# A nanobody against Leptospira 4a-hydroxytetrahydrobiopterin dehydratase

## The starting design and its footprint

The starting design is a 121-residue nanobody (VHH), modelled across a helix and neighbouring strands of 4a-hydroxytetrahydrobiopterin dehydratase from Leptospira. Every structure and every effect on binding described here comes from computation, not measurement.

Target sequence: MSANRPQALTPTELEEVLKKLTQWKIVTENQIQKLARELRFKDFKEAFVFLNKVAEISEKFDHHAEIYNTYNFVRILLYTHTKTKITDLDREVAEEIEKLI

Starting nanobody: QVQLVESGGGLVQAGGSLRLSCTASGYTGRIFLMAWYRQAPGKERELVAAIFSDGDTNYADSVKGRFTISRDNTKNTVSLQMDSLKPEDTAVYYCNAIVFLTDLDLVLDFWGQGTQVTVSS

Numbering is sequential along each chain and follows no antibody scheme. CDR1 and CDR2 face the target's helix. Binder residues Phe32, Leu33 and Phe52 cover target Pro11, Glu15, Leu18 and Lys19. The target's Glu15 forms a salt bridge with binder Arg30 and a hydrogen bond with binder Ser53. Its Lys19 pairs with binder Asp54 and Asp56, and its Thr22 hydrogen-bonds to binder Asn58.

CDR3 spans helix and strands, with Phe100 and Val107 near the start of the target's helix, Ile98 on target Ile26, and Asp109 hydrogen-bonded to target Thr28. Framework Glu44 pairs with target Arg40, close to the like charge of target Glu38.

All swaps are in the nanobody. Each mutant is made from, and compared with, the working design, meaning the best one so far.

## CDR3 at the start of the helix

Phe100→Trp, in CDR3, is predicted to be tolerated, scoring about level with the starting design. Either ring rests on target Pro11, so the larger indole finds no new partner, while binder Asp56 stops packing against target Lys19. Proline offers a small nonpolar surface that a phenyl ring may already cover adequately. The working design keeps Phe100.

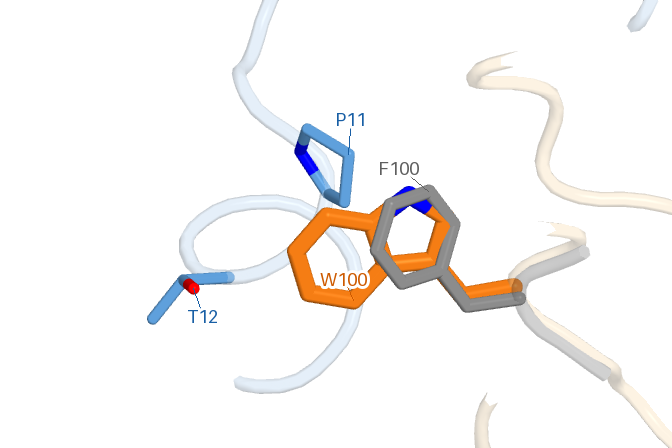
Phe100→Trp beside target Pro11 and Thr12, with the old side chain gray, the new one orange and target residues blue, as in the other close-ups. Only one of the repeated predictions is pictured each time, with dashes for its possible hydrogen bonds; a bond that most other predictions lack is treated as absent in the text.

Val107→Leu, also in CDR3, is predicted to weaken binding. Valine sits against target Pro11 and Leu14, and its backbone hydrogen-bonds to target Gln33. The leucine mutant cannot be placed reliably on the target, so its contacts are unknown. A longer side chain may fit this spot poorly, and valine stays.

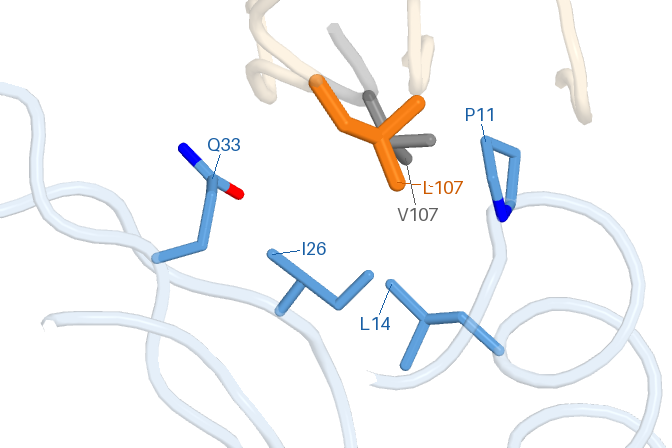
Val107→Leu with target Pro11, Leu14, Ile26 and Gln33.

## CDR1 and CDR2 along the helix

The mutant combining Phe32→Met in CDR1 with Asn58→Arg in CDR2 scores above the working design. Methionine takes over the ring's packing on target Pro11 and Glu15. Where asparagine reached only target Thr22, arginine packs on both Thr22 and Lys19 and hydrogen-bonds to the Lys19 backbone. Binder Phe52 and the backbone of Ser53 also gain contacts with target Glu15, although binder Asp54 comes close to that like charge.

Arginine's long reach is a plausible source of the gain, but the two effects cannot be separated. Both swaps enter the working design.

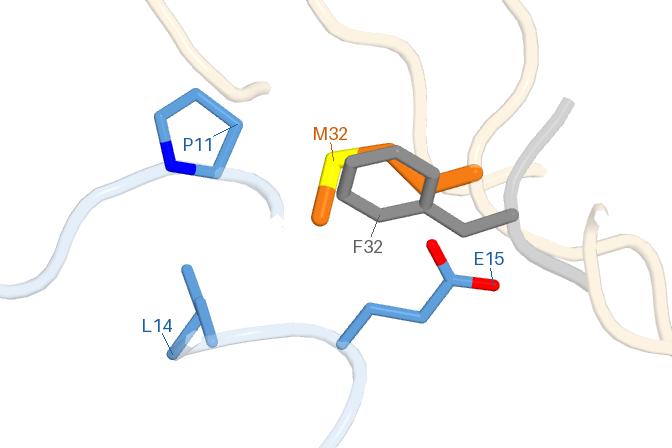
Phe32→Met with target Pro11, Leu14 and Glu15.

Together, the CDR2 swaps Phe52→Met and Ser53→Asn are predicted to be severely damaging. Phenylalanine lies across target Glu15, Leu18 and Lys19, whereas methionine reaches only the last two. Serine hydrogen-bonds to target Glu15 through both side chain and backbone, and asparagine makes no lasting contact. In CDR1, Met32 also leaves target Pro11 and Leu33 leaves target Leu18. The hold on the helix seems to loosen broadly, with either swap a possible cause, and neither is kept.

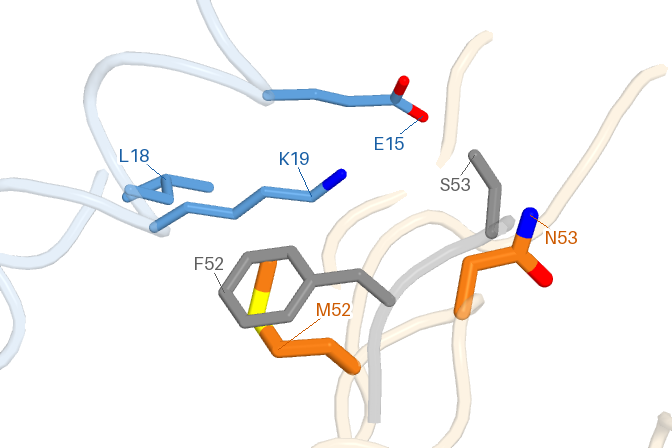
Phe52→Met and Ser53→Asn with target Glu15, Leu18 and Lys19.

Phe52→Glu scores far below the working design. The ring's packing on the helix gives way to a model with no dependable binding position. A likely reason is that the swap puts a carboxylate against the target's nonpolar Leu18 and beside its acidic Glu15, a cost that nearby target Lys19 apparently cannot offset.

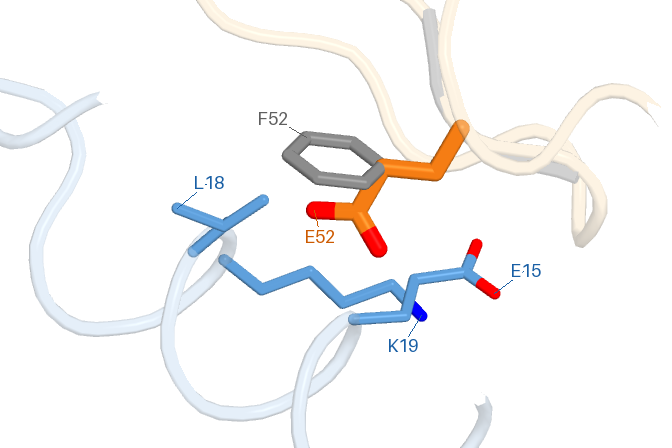
Phe52→Glu, laid onto the earlier design's pose, with target Glu15, Leu18 and Lys19.

With Phe52→His and Asp54→Trp, the nanobody is expected to be a much weaker binder. Its placement is again too uncertain to give contacts. Histidine is smaller and more polar than the ring it replaces. Tryptophan removes the aspartate's possible repulsion from target Glu15, but also its salt bridge to target Lys19, and adds considerable bulk. Either change could be responsible, and both are dropped.

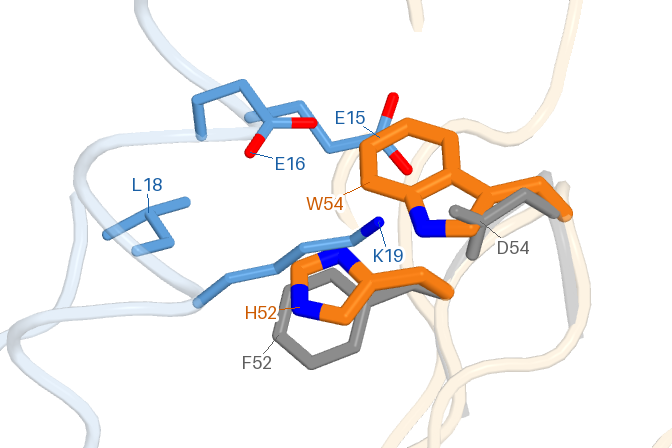
Phe52→His and Asp54→Trp, laid onto the earlier design's pose, with target Glu15, Glu16, Leu18 and Lys19.

## Charged residues and packing across the three loops

Pairing Asp56→Ser in CDR2 with Asp109→Arg in CDR3 is computed to be highly unfavorable. In the working design, Asp56 packs against target Lys19 and forms a salt bridge with it. Asp109 rests on target Ile26 and hydrogen-bonds to both the backbone and side chain of target Thr28. The mutant has no convincing docked arrangement. Serine cannot supply the charge pair, and arginine donates hydrogen bonds where aspartate accepts them, so two separate attachments may fail at once. Both aspartates stay.

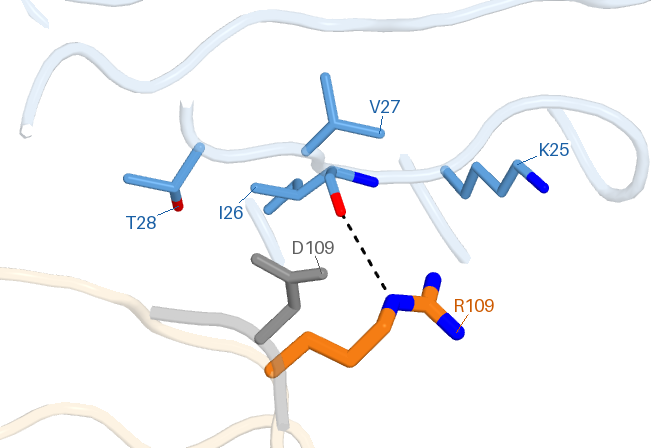
Asp109→Arg with target Lys25, Ile26, Val27 and Thr28.

In CDR1, Arg30→Gly is predicted to weaken binding. The salt bridge to target Glu15 disappears, and glycine makes no steady contact in its place. CDR3 changes too: Val107 comes off target Pro11, while Asp105 gains a backbone hydrogen bond to target Lys85. That new bond does not appear to make up for the losses, and arginine is retained.

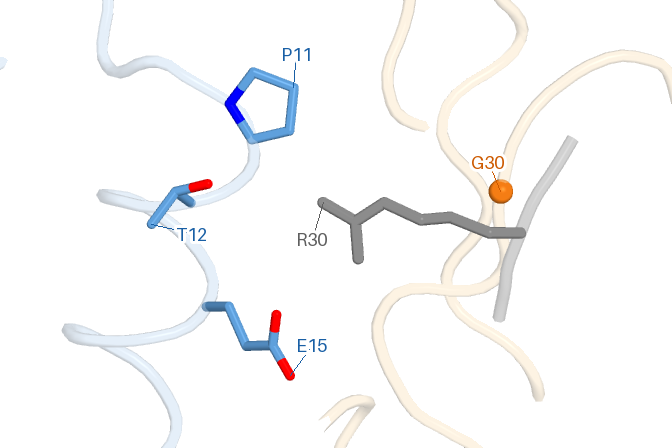
Arg30→Gly with target Pro11, Thr12 and Glu15.

Asp109→Glu, in CDR3, scores below the working design. Aspartate's packing on target Ile26 and hydrogen bonds to target Thr28 are lost, and glutamate settles on no partner. The charge is unchanged, which points to geometry: one more methylene probably carries the carboxylate past the place where it can bond.

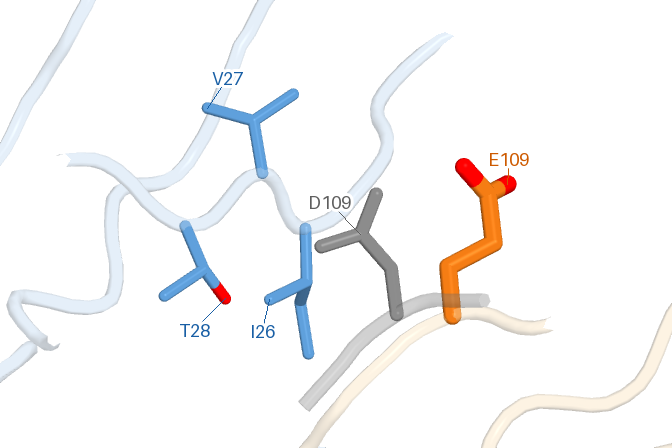
Asp109→Glu with target Ile26, Val27 and Thr28.

Phe52→Gly, in CDR2, is computed to be unfavorable. Of the three helix residues the ring covered, glycine only grazes target Glu15. Binder Ile98 moves from target Ile26 to Leu18, and binder Asp109 loses a hydrogen bond to target Thr28, so the effect spreads to the strand. The penalty is smaller than with glutamate, suggesting that a gap here costs less than a misplaced charge. Phe52 stays.

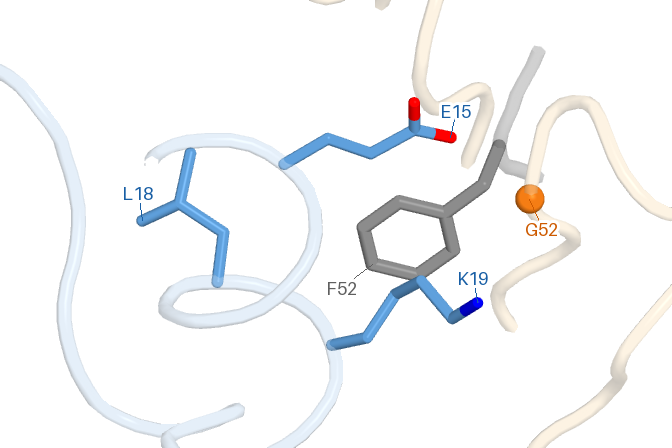
Phe52→Gly with target Glu15, Leu18 and Lys19.

The Arg58→Glu mutant, also in CDR2, is expected to be a weaker binder. Glutamate still touches target Thr22 but loses arginine's packing and backbone hydrogen bond at target Lys19. An acid might seem a natural partner for that lysine, yet no salt bridge forms. The position appears better served by a long side chain that can donate a hydrogen bond to a backbone carbonyl, and Arg58 is kept.

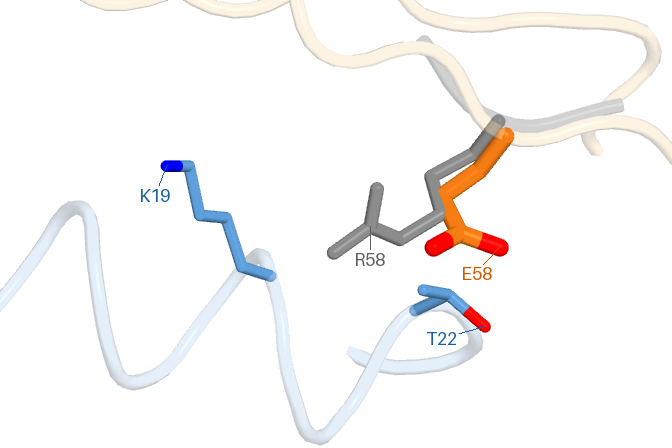
Arg58→Glu with target Lys19 and Thr22.

Combining Arg58→Asn with Val107→Thr is predicted to be damaging. Asparagine, the starting residue, packs on target Thr22 but does not reach target Lys19. Threonine has valine's shape with a hydroxyl replacing one methyl. It stays on target Leu14 and makes a backbone hydrogen bond to target Gln33, but loses target Pro11. Because each swap gives up contacts, this mutant does not isolate the value of Arg58. Neither is carried forward.

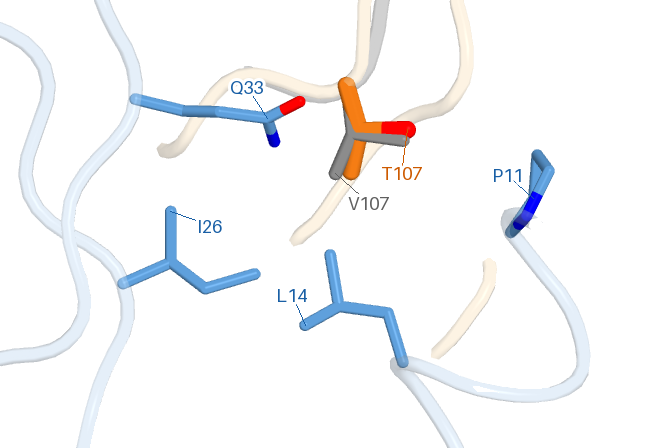
Val107→Thr with target Pro11, Leu14, Ile26 and Gln33.

## The strand edge and the CDR1 backbone

Leu108→Thr, in CDR3, is predicted to strengthen binding. Leucine simply packs against target Thr28 and Gln33. Threonine hydrogen-bonds to both and still packs on Gln33. These two target residues are polar, so a small hydroxyl-bearing side chain likely suits them better than a purely hydrocarbon one. Thr108 joins Met32 and Arg58 in the working design.

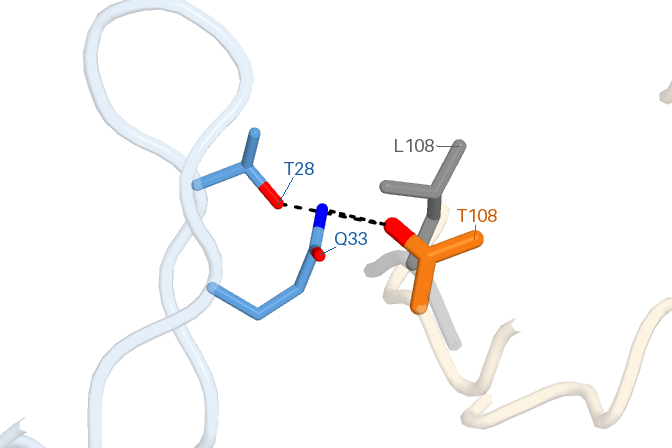
Leu108→Thr with target Thr28 and Gln33.

Gly29→Ser, in CDR1, scores far below the new working design. Neither residue has a steady contact with the target, so direct interactions do not explain the result. Glycine may allow a loop shape that serine disfavors.

Elsewhere, binder Ile98, Val107 and Thr108 lose their packing on target Ile26, Pro11 and Gln33, respectively, and binder Asp54 approaches the like charge of target Glu16. Binder Asp105 gains a salt bridge and a backbone hydrogen bond with target Lys85, without rescuing the mutant. Glycine stays.

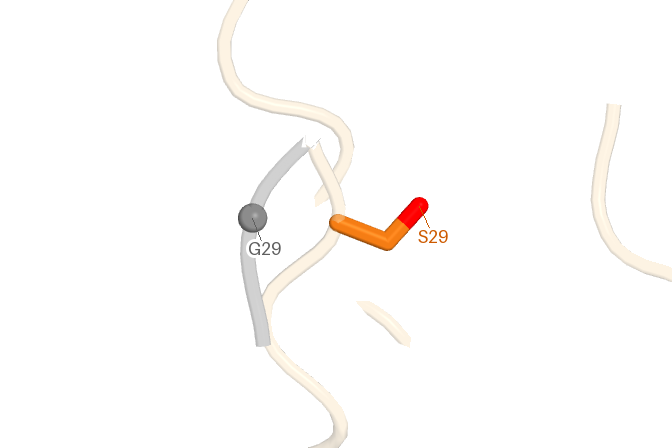
Gly29→Ser, with no target residue near enough to be drawn.

Gly29→Ser together with Asp109→Glu is also predicted to be very damaging. Ser29 remains out of contact, and Glu109 gives up aspartate's packing on target Ile26 and Val27 and its hydrogen bond to target Thr28. Binder Ile98 and Val107 lose the same packing as before, binder Thr108 loses its bond to target Thr28, and binder Asp54 again nears target Glu16. New hydrogen bonds from binder Arg30 to target Thr12 and from the binder's Val107 backbone to target Gln33 evidently do not compensate. The pair is dropped.

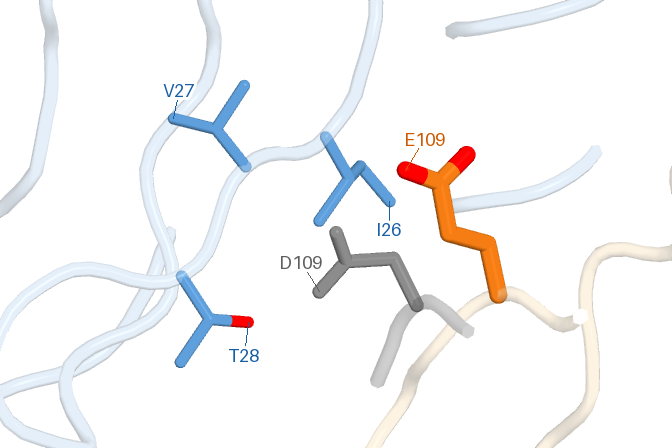
Asp109→Glu, in the mutant that also carries Gly29→Ser, with target Ile26, Val27 and Thr28.

Asp109→Glu alone, now next to Thr108, is expected to give a far weaker binder. Glutamate only brushes target Ile26, losing the contacts with target Val27 and Thr28, and binder Thr108 stops packing on target Gln33. The drop is larger than it was beside Leu108, perhaps because the two neighbours now support each other at the strand. The working design keeps Asp109.

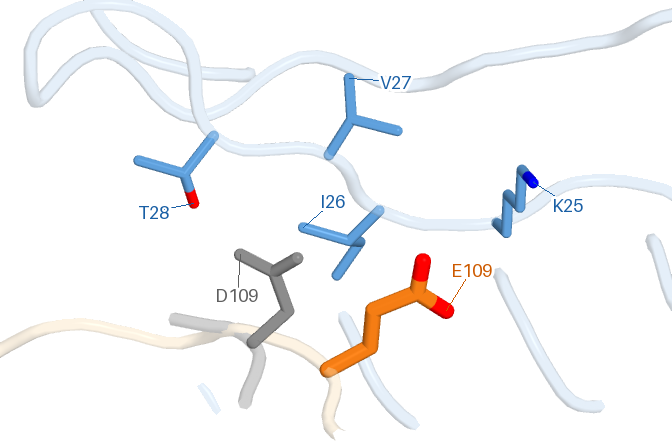
Asp109→Glu with target Lys25, Ile26, Val27 and Thr28.

## CDR2 over the middle of the helix

Phe52→Tyr is computed to be strongly unfavorable. Tyrosine keeps only target Lys19, losing phenylalanine's contacts with target Glu15 and Leu18. Binder Arg58 no longer packs on target Lys19, nor binder Thr108 on target Gln33. The added hydroxyl may find neither room nor a partner and so displace the ring. As with glutamate, an ill-fitting polar group seems to cost more than glycine's gap, and phenylalanine is retained.

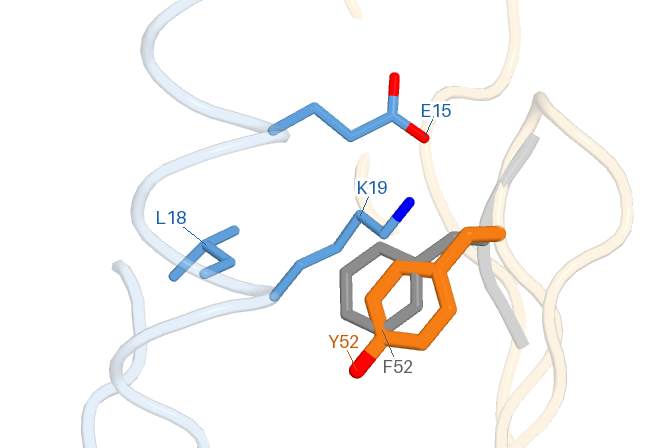
Phe52→Tyr with target Glu15, Leu18 and Lys19.

## What the target wants from a binder

The best design carries Phe32→Met, Asn58→Arg and Leu108→Thr. It scores far above the starting design, and its interface is predicted with moderate confidence.

Final nanobody: QVQLVESGGGLVQAGGSLRLSCTASGYTGRIMLMAWYRQAPGKERELVAAIFSDGDTRYADSVKGRFTISRDNTKNTVSLQMDSLKPEDTAVYYCNAIVFLTDLDLVTDFWGQGTQVTVSS

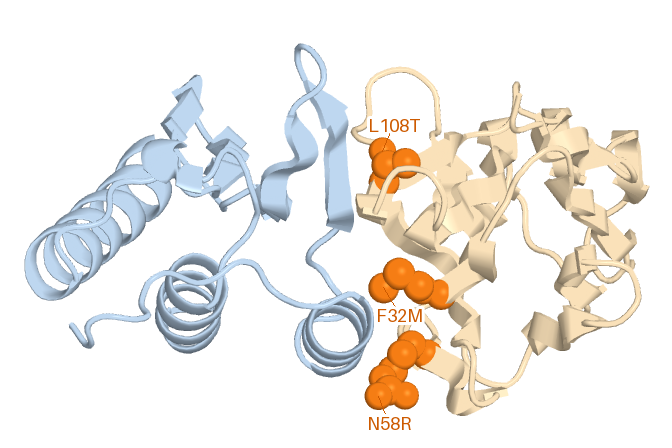
The whole final complex, with the target pale blue, the binder pale orange and the side chains that differ from the start as orange spheres.

On the helix, the predictions favor nonpolar packing bordered by matched charges. Binder Phe52 covers target Glu15, Leu18 and Lys19, and every mutant that replaces it scores lower. Binder Met32, Phe100 and Val107 gather around target Pro11, with tryptophan tolerated at 100 but leucine disfavored at 107. Binder Arg30 and Ser53 engage target Glu15, binder Asp54 and Asp56 pair with target Lys19, and binder Arg58 reaches that lysine's backbone. The evidence for Met32, Ser53, Asp54 and Asp56 individually is less direct, since each is changed only alongside another residue.

At the strands, the predictions favor short polar side chains: Thr108 for target Thr28 and Gln33, and Asp109 for target Thr28. They argue against lengthening Asp109, putting an acid at binder position 58, adding polarity at 52 or removing the charge at 30. They also favor keeping the binder's Gly29, even though it makes no steady contact with the target.